# Replacements in a nanobody against a HIT domain-containing protein

The target is a HIT domain-containing protein: MSKPGATAEANRQDPKDTIFAKIVAGQIPCKKVYEDDLCLVFDDIAPCAPVHCLIIPKKPIGGVSDLDGEEHKKILGHMMVTIPKVAEIKGIDGYRLVINEGVHGCQSVRWLHIHIIGGKQLSWPPGCNV

The starting binder is a nanobody, numbered sequentially along its chain: QVKLEESGGGSVQTGGSLRLTCAASGRTDSINNMGWFRQAPGKEREFVSGISRRGIIYGYADSVKGRFTISRDNAKNTVDLQMNSLKPEDTAIYYCAAARPGKGPFEAEGYDYWGQGTQVTVSS

Predicted starting complex, target first:
Amino acid sequence: MSKPGATAEANRQDPKDTIFAKIVAGQIPCKKVYEDDLCLVFDDIAPCAPVHCLIIPKKPIGGVSDLDGEEHKKILGHMMVTIPKVAEIKGIDGYRLVINEGVHGCQSVRWLHIHIIGGKQLSWPPGCNV
Amino acid sequence: QVKLEESGGGSVQTGGSLRLTCAASGRTDSINNMGWFRQAPGKEREFVSGISRRGIIYGYADSVKGRFTISRDNAKNTVDLQMNSLKPEDTAIYYCAAARPGKGPFEAEGYDYWGQGTQVTVSS
């Protein structure tokens, strides 16, 4: 089933105009799980599992297709090595990481975010309805 | 259920040190995060520090960084808060708190179990 709000218009949005830009700027509150100089982790407001949080960069990056250069390598590498800390803080054993890209990938906010989903036995296959 | 008991509170002069201990009993195998909150008179309860079951220290309040150290001993089911270089602003009731998995670590509502609190008073 497609996610509401994953439109072509949503995916053309400048990352700086998104709700995640406002969360990073502290203009909208979030339920923080972890924060450092490069990334922010917070609970998804509409969770699909007992643990569902988002890790996002603090720099505006629209999605996977916008990744380029050494700065983005540093940020994404840092985010990936941070995920095990988040799993420990949430007390989960095993999880699924999901990055939605573009309209067909059901991306609804044009600011790069990785879903961290767990806290229960997850279904097979890995999140794909065809 | 889980029972938490704090000890080590008291009165100390500015620049002094105190060590708080929180002892957990009961179904402690269900606990992931343990931490300390504090509440000064007329203020909201605030996060001080927290530590996961495997020893990840997930935060210190900015006001205590460099002065307070949290540690955890799973064999004794205790969490300690070493408080050095104490200031009058540290005067508060200190509460031990514990959370089952899946909770947010920085807000009081993310913690399932609470101690009765121990008074810390720092005089000029």

The structures and binding effects described here may be plausible, but all are computed and none is measured.

## 1. K103W

Q: Is the K103W mutant predicted to bind better than the reference (the best design so far, here the starting one)?

A: No, far worse. Binder Lys103, in CDR3, only grazes target Lys90, yet the mutant has no reliable bound structure. So slight a contact does not explain the loss, though the loop may struggle to accommodate a bulky indole.

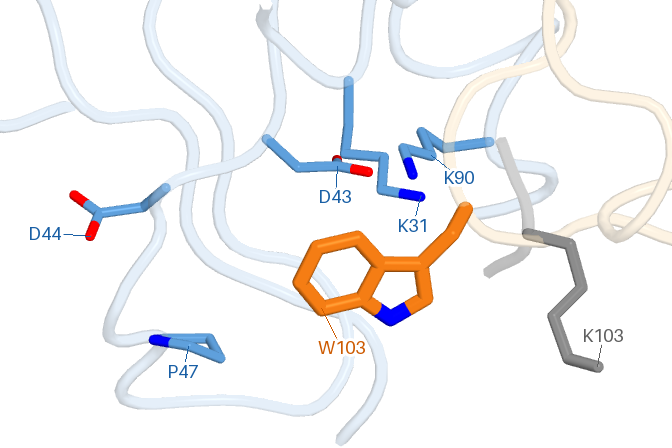
K103W with target Lys31, Asp43, Asp44 and Lys90, showing the old side chain in gray, the new in orange and target residues in blue. These views use one predicted model apiece and draw its polar contacts as dashes; the description keeps to bonds found in a majority of the models.

## 2. S52K/P101Y

Q: Does S52K/P101Y favor or disfavor predicted binding?

A: It strongly disfavors it. In the reference, CDR2 Ser52 hydrogen-bonds to target Glu88, and CDR3 Pro101 rests against target Gly91. The mutant cannot be placed with confidence. Lysine might complement glutamate in charge, but both new side chains are larger and either could crowd the interface.

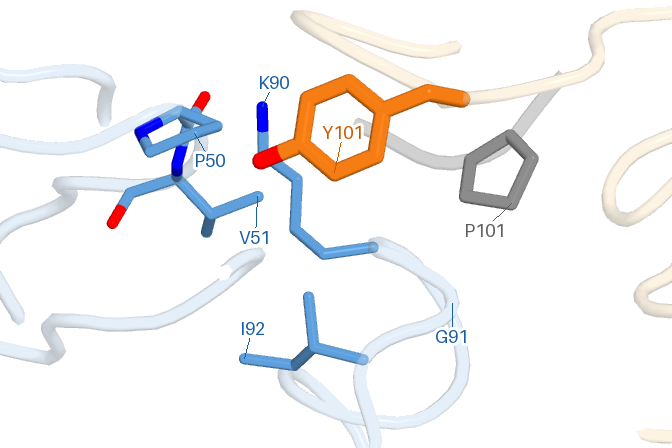
P101Y, overlaid on the earlier design's pose, with target Pro50, Val51, Lys90, Gly91 and Ile92.

## 3. S52I

Q: Is S52I expected to help or hurt binding?

A: It hurts badly, leaving no dependable pose. Isoleucine lacks the hydroxyl that binder Ser52 offers target Glu88, and it puts a branched, nonpolar group beside a charge. This position probably needs a small polar residue.

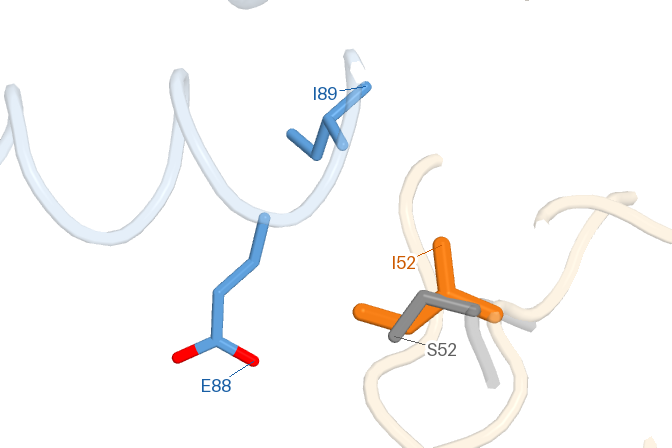
S52I with target Glu88 and Ile89.

## 4. N33D/Y58S

Q: Is N33D/Y58S a predicted gain, loss or wash?

A: A large loss. CDR1 Asn33 hydrogen-bonds to the backbone of target Ile89, while CDR2 Tyr58 packs against the same residue. No convincing complex emerges for the mutant. Aspartate lacks asparagine's amide donor and serine lacks tyrosine's ring, so either replacement could be responsible.

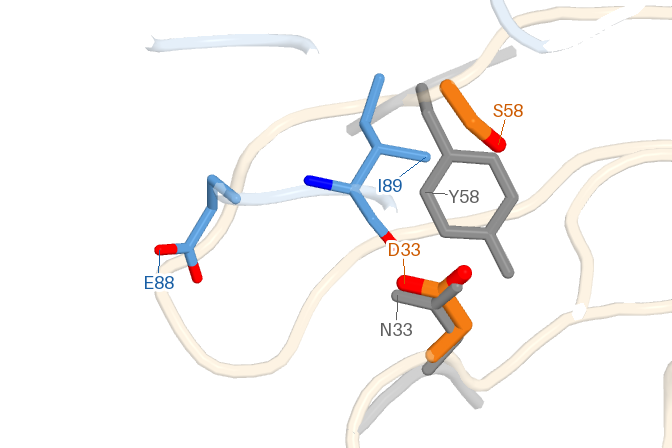
N33D/Y58S with target Glu88 and Ile89.

## 5. G104Y/F106W

Q: Is the G104Y/F106W mutant modelled as a better binder than the reference?

A: No, a much poorer one. In CDR3, Gly104 brushes target Lys90, and Phe106 lies against target Lys32 and Val33. With both enlarged, the binder's placement becomes uncertain. Losing glycine's flexibility or adding bulk may distort the loop, but this mutant cannot separate the two replacements.

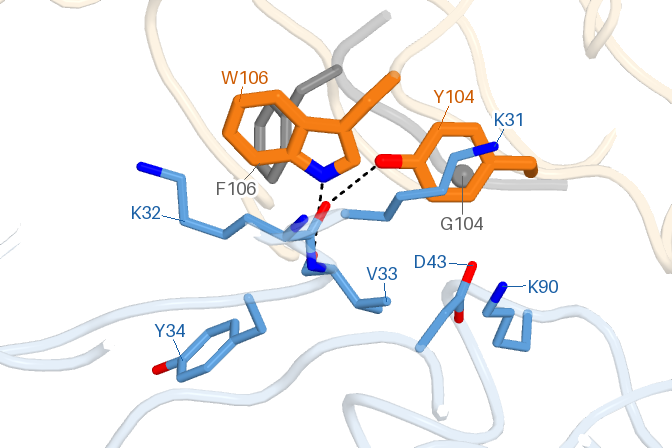
G104Y/F106W with target Lys32, Val33, Tyr34 and Lys90.

## 6. S52G/I56P

Q: Does S52G/I56P favor binding in the model, or disfavor it?

A: It disfavors it heavily. Binder Ser52 bonds to target Glu88, and binder Ile56 leans on Lys85 and Glu88 in the target's helix. The mutant yields no trustworthy pose. Glycine removes the hydroxyl and proline restricts the CDR2 backbone, and either may loosen the fit.

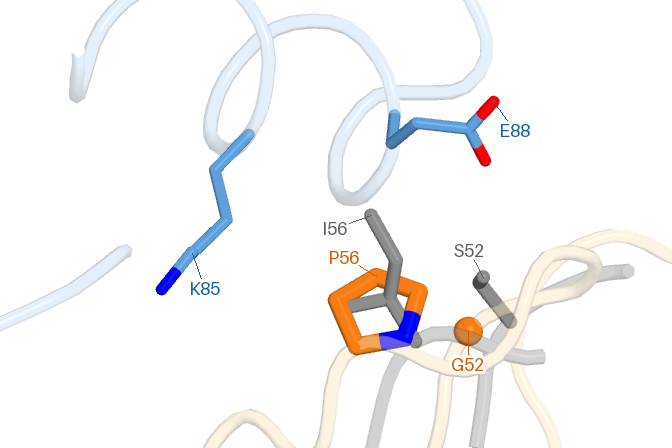
S52G/I56P with target Lys85 and Glu88.

## 7. R54K/Y58F

Q: Does R54K/Y58F hurt or help predicted binding?

A: It helps, and this mutant becomes the reference. In CDR2, Lys54 keeps Arg54's packing and backbone hydrogen bond with target Glu88 but loses the salt bridge. Binder Phe58 covers target Ile89 as tyrosine did. The salt bridge and the tyrosine hydroxyl thus appear dispensable, although the contacts do not reveal why the pair improves the design.

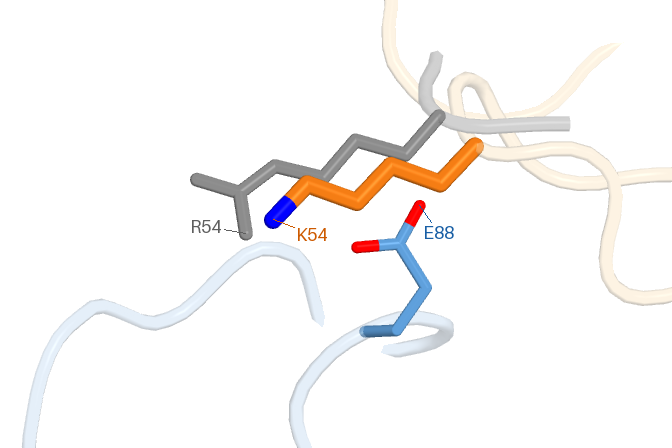
R54K with target Glu88.

## 8. F106L

Q: A quick check on F106L: is the prediction a gain, a loss or a wash?

A: A large loss. Binder Phe106 sits against Lys32 and Val33, where a target strand begins, and with leucine there is no reliable complex. Leucine is also hydrophobic, so the broad, flat ring is probably what matters.

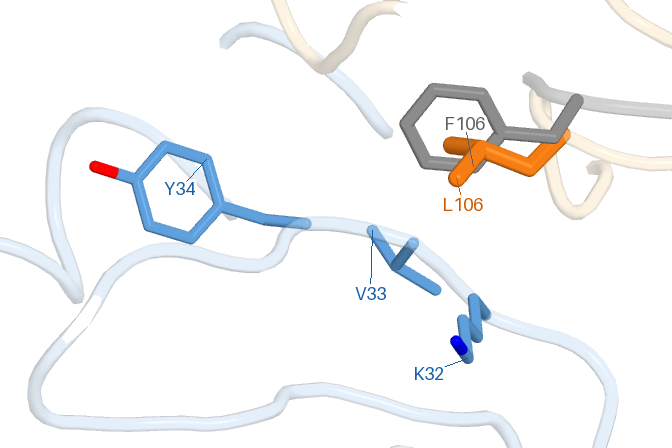
F106L with target Lys32, Val33 and Tyr34.

## 9. P105W/F106E

Q: Should the P105W/F106E mutant be expected to bind better than the reference?

A: No, far worse. Binder Pro105 nestles against target Val33 and Ile89, while binder Phe106 covers target Lys32 and Val33. The mutant's pose is uncertain. Tryptophan may overfill proline's place, and glutamate may suit this largely nonpolar patch poorly despite the nearby lysine.

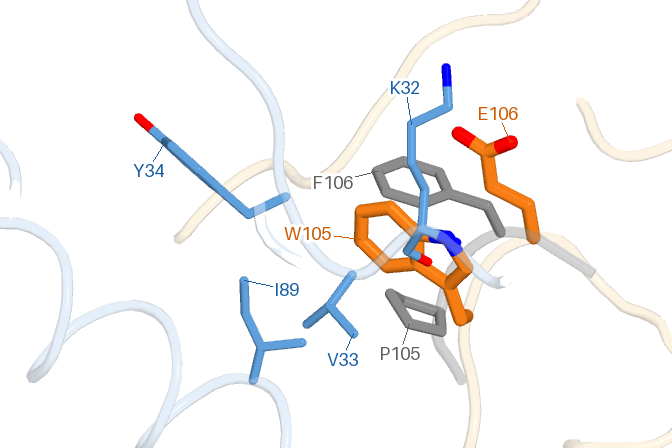
P105W/F106E with target Lys32, Val33, Tyr34 and Ile89.

## 10. N32K/F106W

Q: Does N32K/F106W favor or disfavor computed binding?

A: It favors it, and both replacements join the reference. In CDR1, Asn32 hydrogen-bonds to the backbone of target Glu88 and Ile89, whereas the new lysine makes no lasting contact. Binder Trp106 keeps phenylalanine's packing against target Lys32 and Val33 and also reaches Glu35.

Elsewhere, binder Phe58 gains a backbone-to-backbone hydrogen bond with target Glu35, and binder Ile56 stops packing against target Glu88. Like charges also draw close: binder Asp62 to target Glu35, and binder Lys65 to target Lys58. Wider contact with the target strand may outweigh these costs, though neither replacement can be credited alone. Since tryptophan is tolerated here, G104Y becomes the likelier cause of mutant 5's loss.

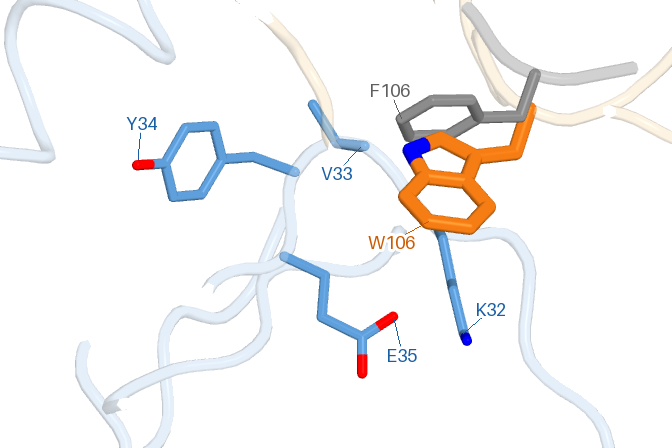
F106W with target Lys32, Val33, Tyr34 and Glu35.

## 11. F58K/G104Q

Q: Is F58K/G104Q predicted to hurt or help binding?

A: It hurts greatly. Binder Phe58 packs against target Ile89 and bonds to the backbone of target Glu35, while binder Gly104 only skims target Lys90. The mutant has no credible pose. A charge beside isoleucine, a less flexible CDR3, or both could account for this.

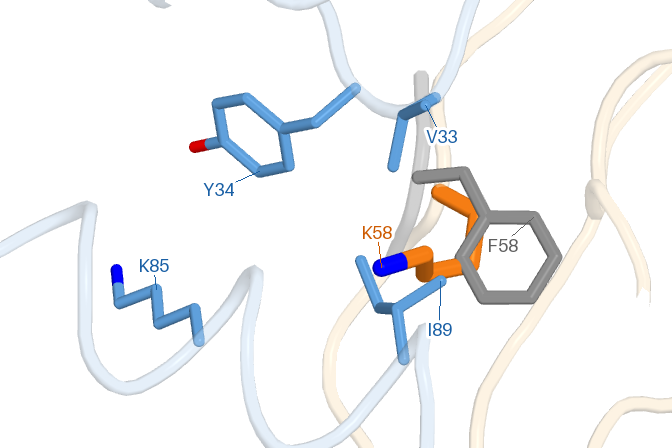
F58K, overlaid on the earlier design's pose, with target Val33, Tyr34, Lys85 and Ile89.

## 12. F58D

Q: For predicted binding, is F58D a gain, a loss or a wash?

A: A large loss, with no dependable bound structure. Aspartate could in principle keep the backbone bond to target Glu35, but it cannot replace the ring against target Ile89. A need for aromatic packing at binder position 58 would fit tyrosine and phenylalanine, as well as the losses involving serine and lysine.

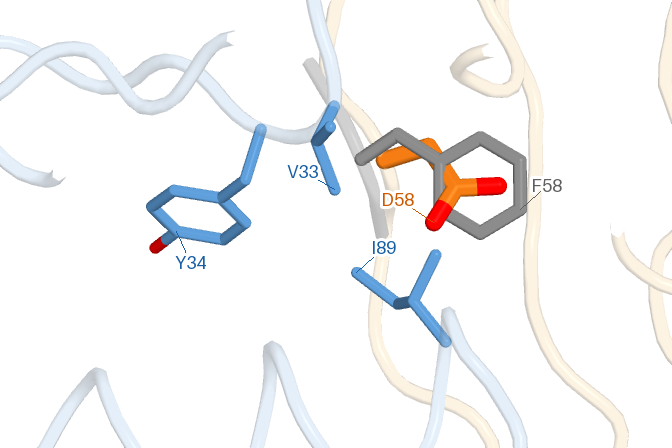
F58D, overlaid on the earlier design's pose, with target Val33, Tyr34 and Ile89.

## 13. P101T

Q: Is the P101T mutant predicted to be a better binder than the reference?

A: Yes, and it becomes the new reference. Binder Pro101 by now only grazes target Lys90 and Gly91, and threonine makes no persistent contact. However, binder Lys32 now settles against target Gly91. The benefit is probably indirect, perhaps because removing proline's constraint lets the loops adjust.

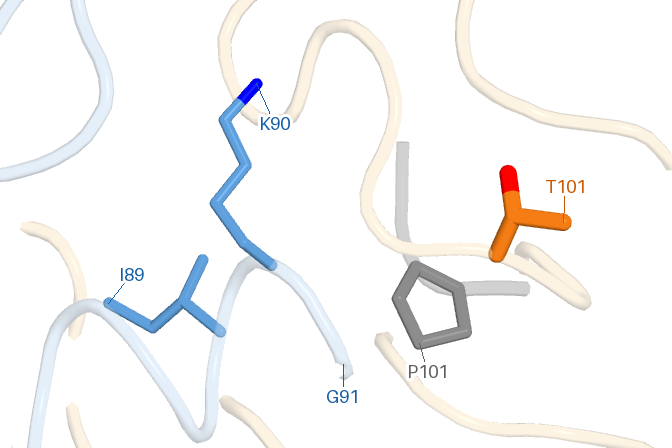
P101T with target Ile89, Lys90 and Gly91.

## 14. G59I/P105L

Q: Does G59I/P105L favor modelled binding or disfavor it?

A: It sharply disfavors it. CDR2 Gly59 lightly touches target Glu35, and CDR3 Pro105 fits against target Val33 and Ile89. The mutant cannot be positioned reliably. Isoleucine may crowd the target strand, or CDR3 may depend on proline's compact ring, which would also fit mutant 9.

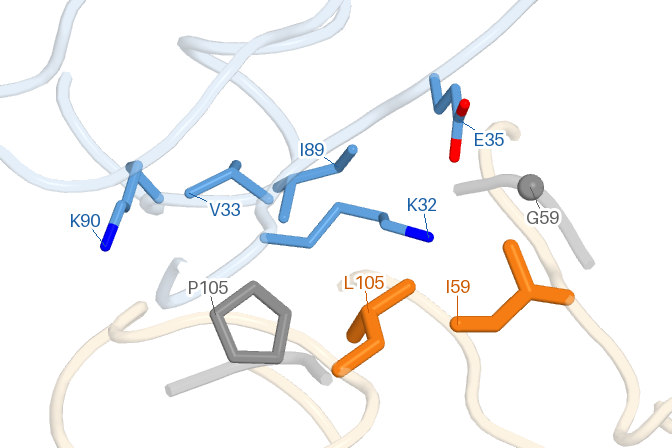
G59I/P105L with target Val33, Glu35 and Ile89.

## 15. R53L/G102R

Q: Does R53L/G102R help or hurt expected binding?

A: It hurts severely. In CDR2, Leu53 merely brushes target Glu88, as Arg53 did. In CDR3, Gly102 only skims target Ile89 and Lys90, whereas Arg102 packs against both, reaches target Gly91 and hydrogen-bonds to the backbone of target Glu88. Binder Ile56 also regains its packing against Glu88.

However, binder Lys32 loses its contact with target Gly91, and binder Asn33 loses its bond to the backbone of target Ile89. Arginine may displace CDR1 from the end of the helix, although a contribution from R53L cannot be excluded.

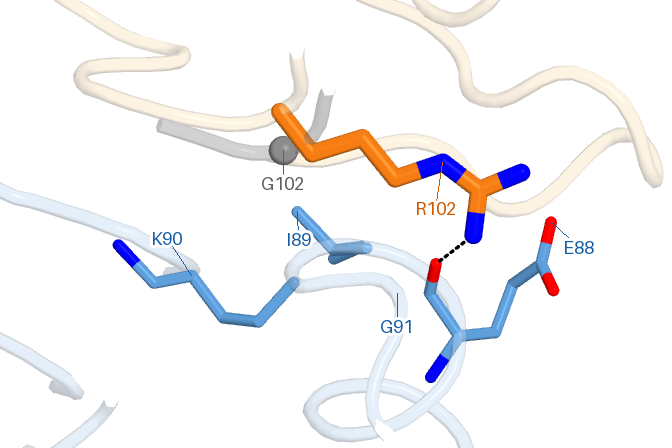
G102R with target Glu88, Ile89, Lys90 and Gly91.

## What the predictions favor

The best design is mutant 13, which carries N32K/R54K/Y58F/P101T/F106W. It has a confidently modelled interface and is predicted to bind far better than the starting nanobody.

Its sequence is: QVKLEESGGGSVQTGGSLRLTCAASGRTDSIKNMGWFRQAPGKEREFVSGISRKGIIFGYADSVKGRFTISRDNAKNTVDLQMNSLKPEDTAIYYCAAARTGKGPWEAEGYDYWGQGTQVTVSS

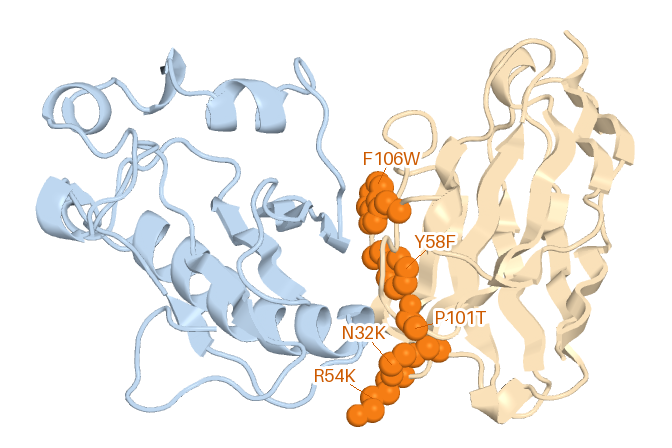
The final complex, with the target pale blue, the binder pale orange and side chains that differ from the start as orange spheres.

The predictions favor nonpolar packing around target Val33 and Ile89, supplied by an aromatic ring at binder position 58, proline at 105 and another aromatic ring at 106. In the final design, Phe58 and Trp106 also hydrogen-bond to the backbone of the target strand, at Glu35 and Val33 respectively.

Along the target helix, they favor a small hydroxyl side chain at binder position 52 to meet target Glu88, supported by the backbone of binder Lys54. The best design also keeps the amide of Asn33 and the nonpolar side chain of Ile56 against this helix, although neither is tested alone. At binder position 101, threonine is preferred to proline.

The clearest things to avoid in the binder are a bulky nonpolar residue at 52, an acid at 58, loss of the ring at 106 and tryptophan at 103. Enlarging the glycines at 59, 102 and 104 also looks risky, though that evidence comes only from paired replacements. Added contacts need not improve predicted binding when existing ones are lost.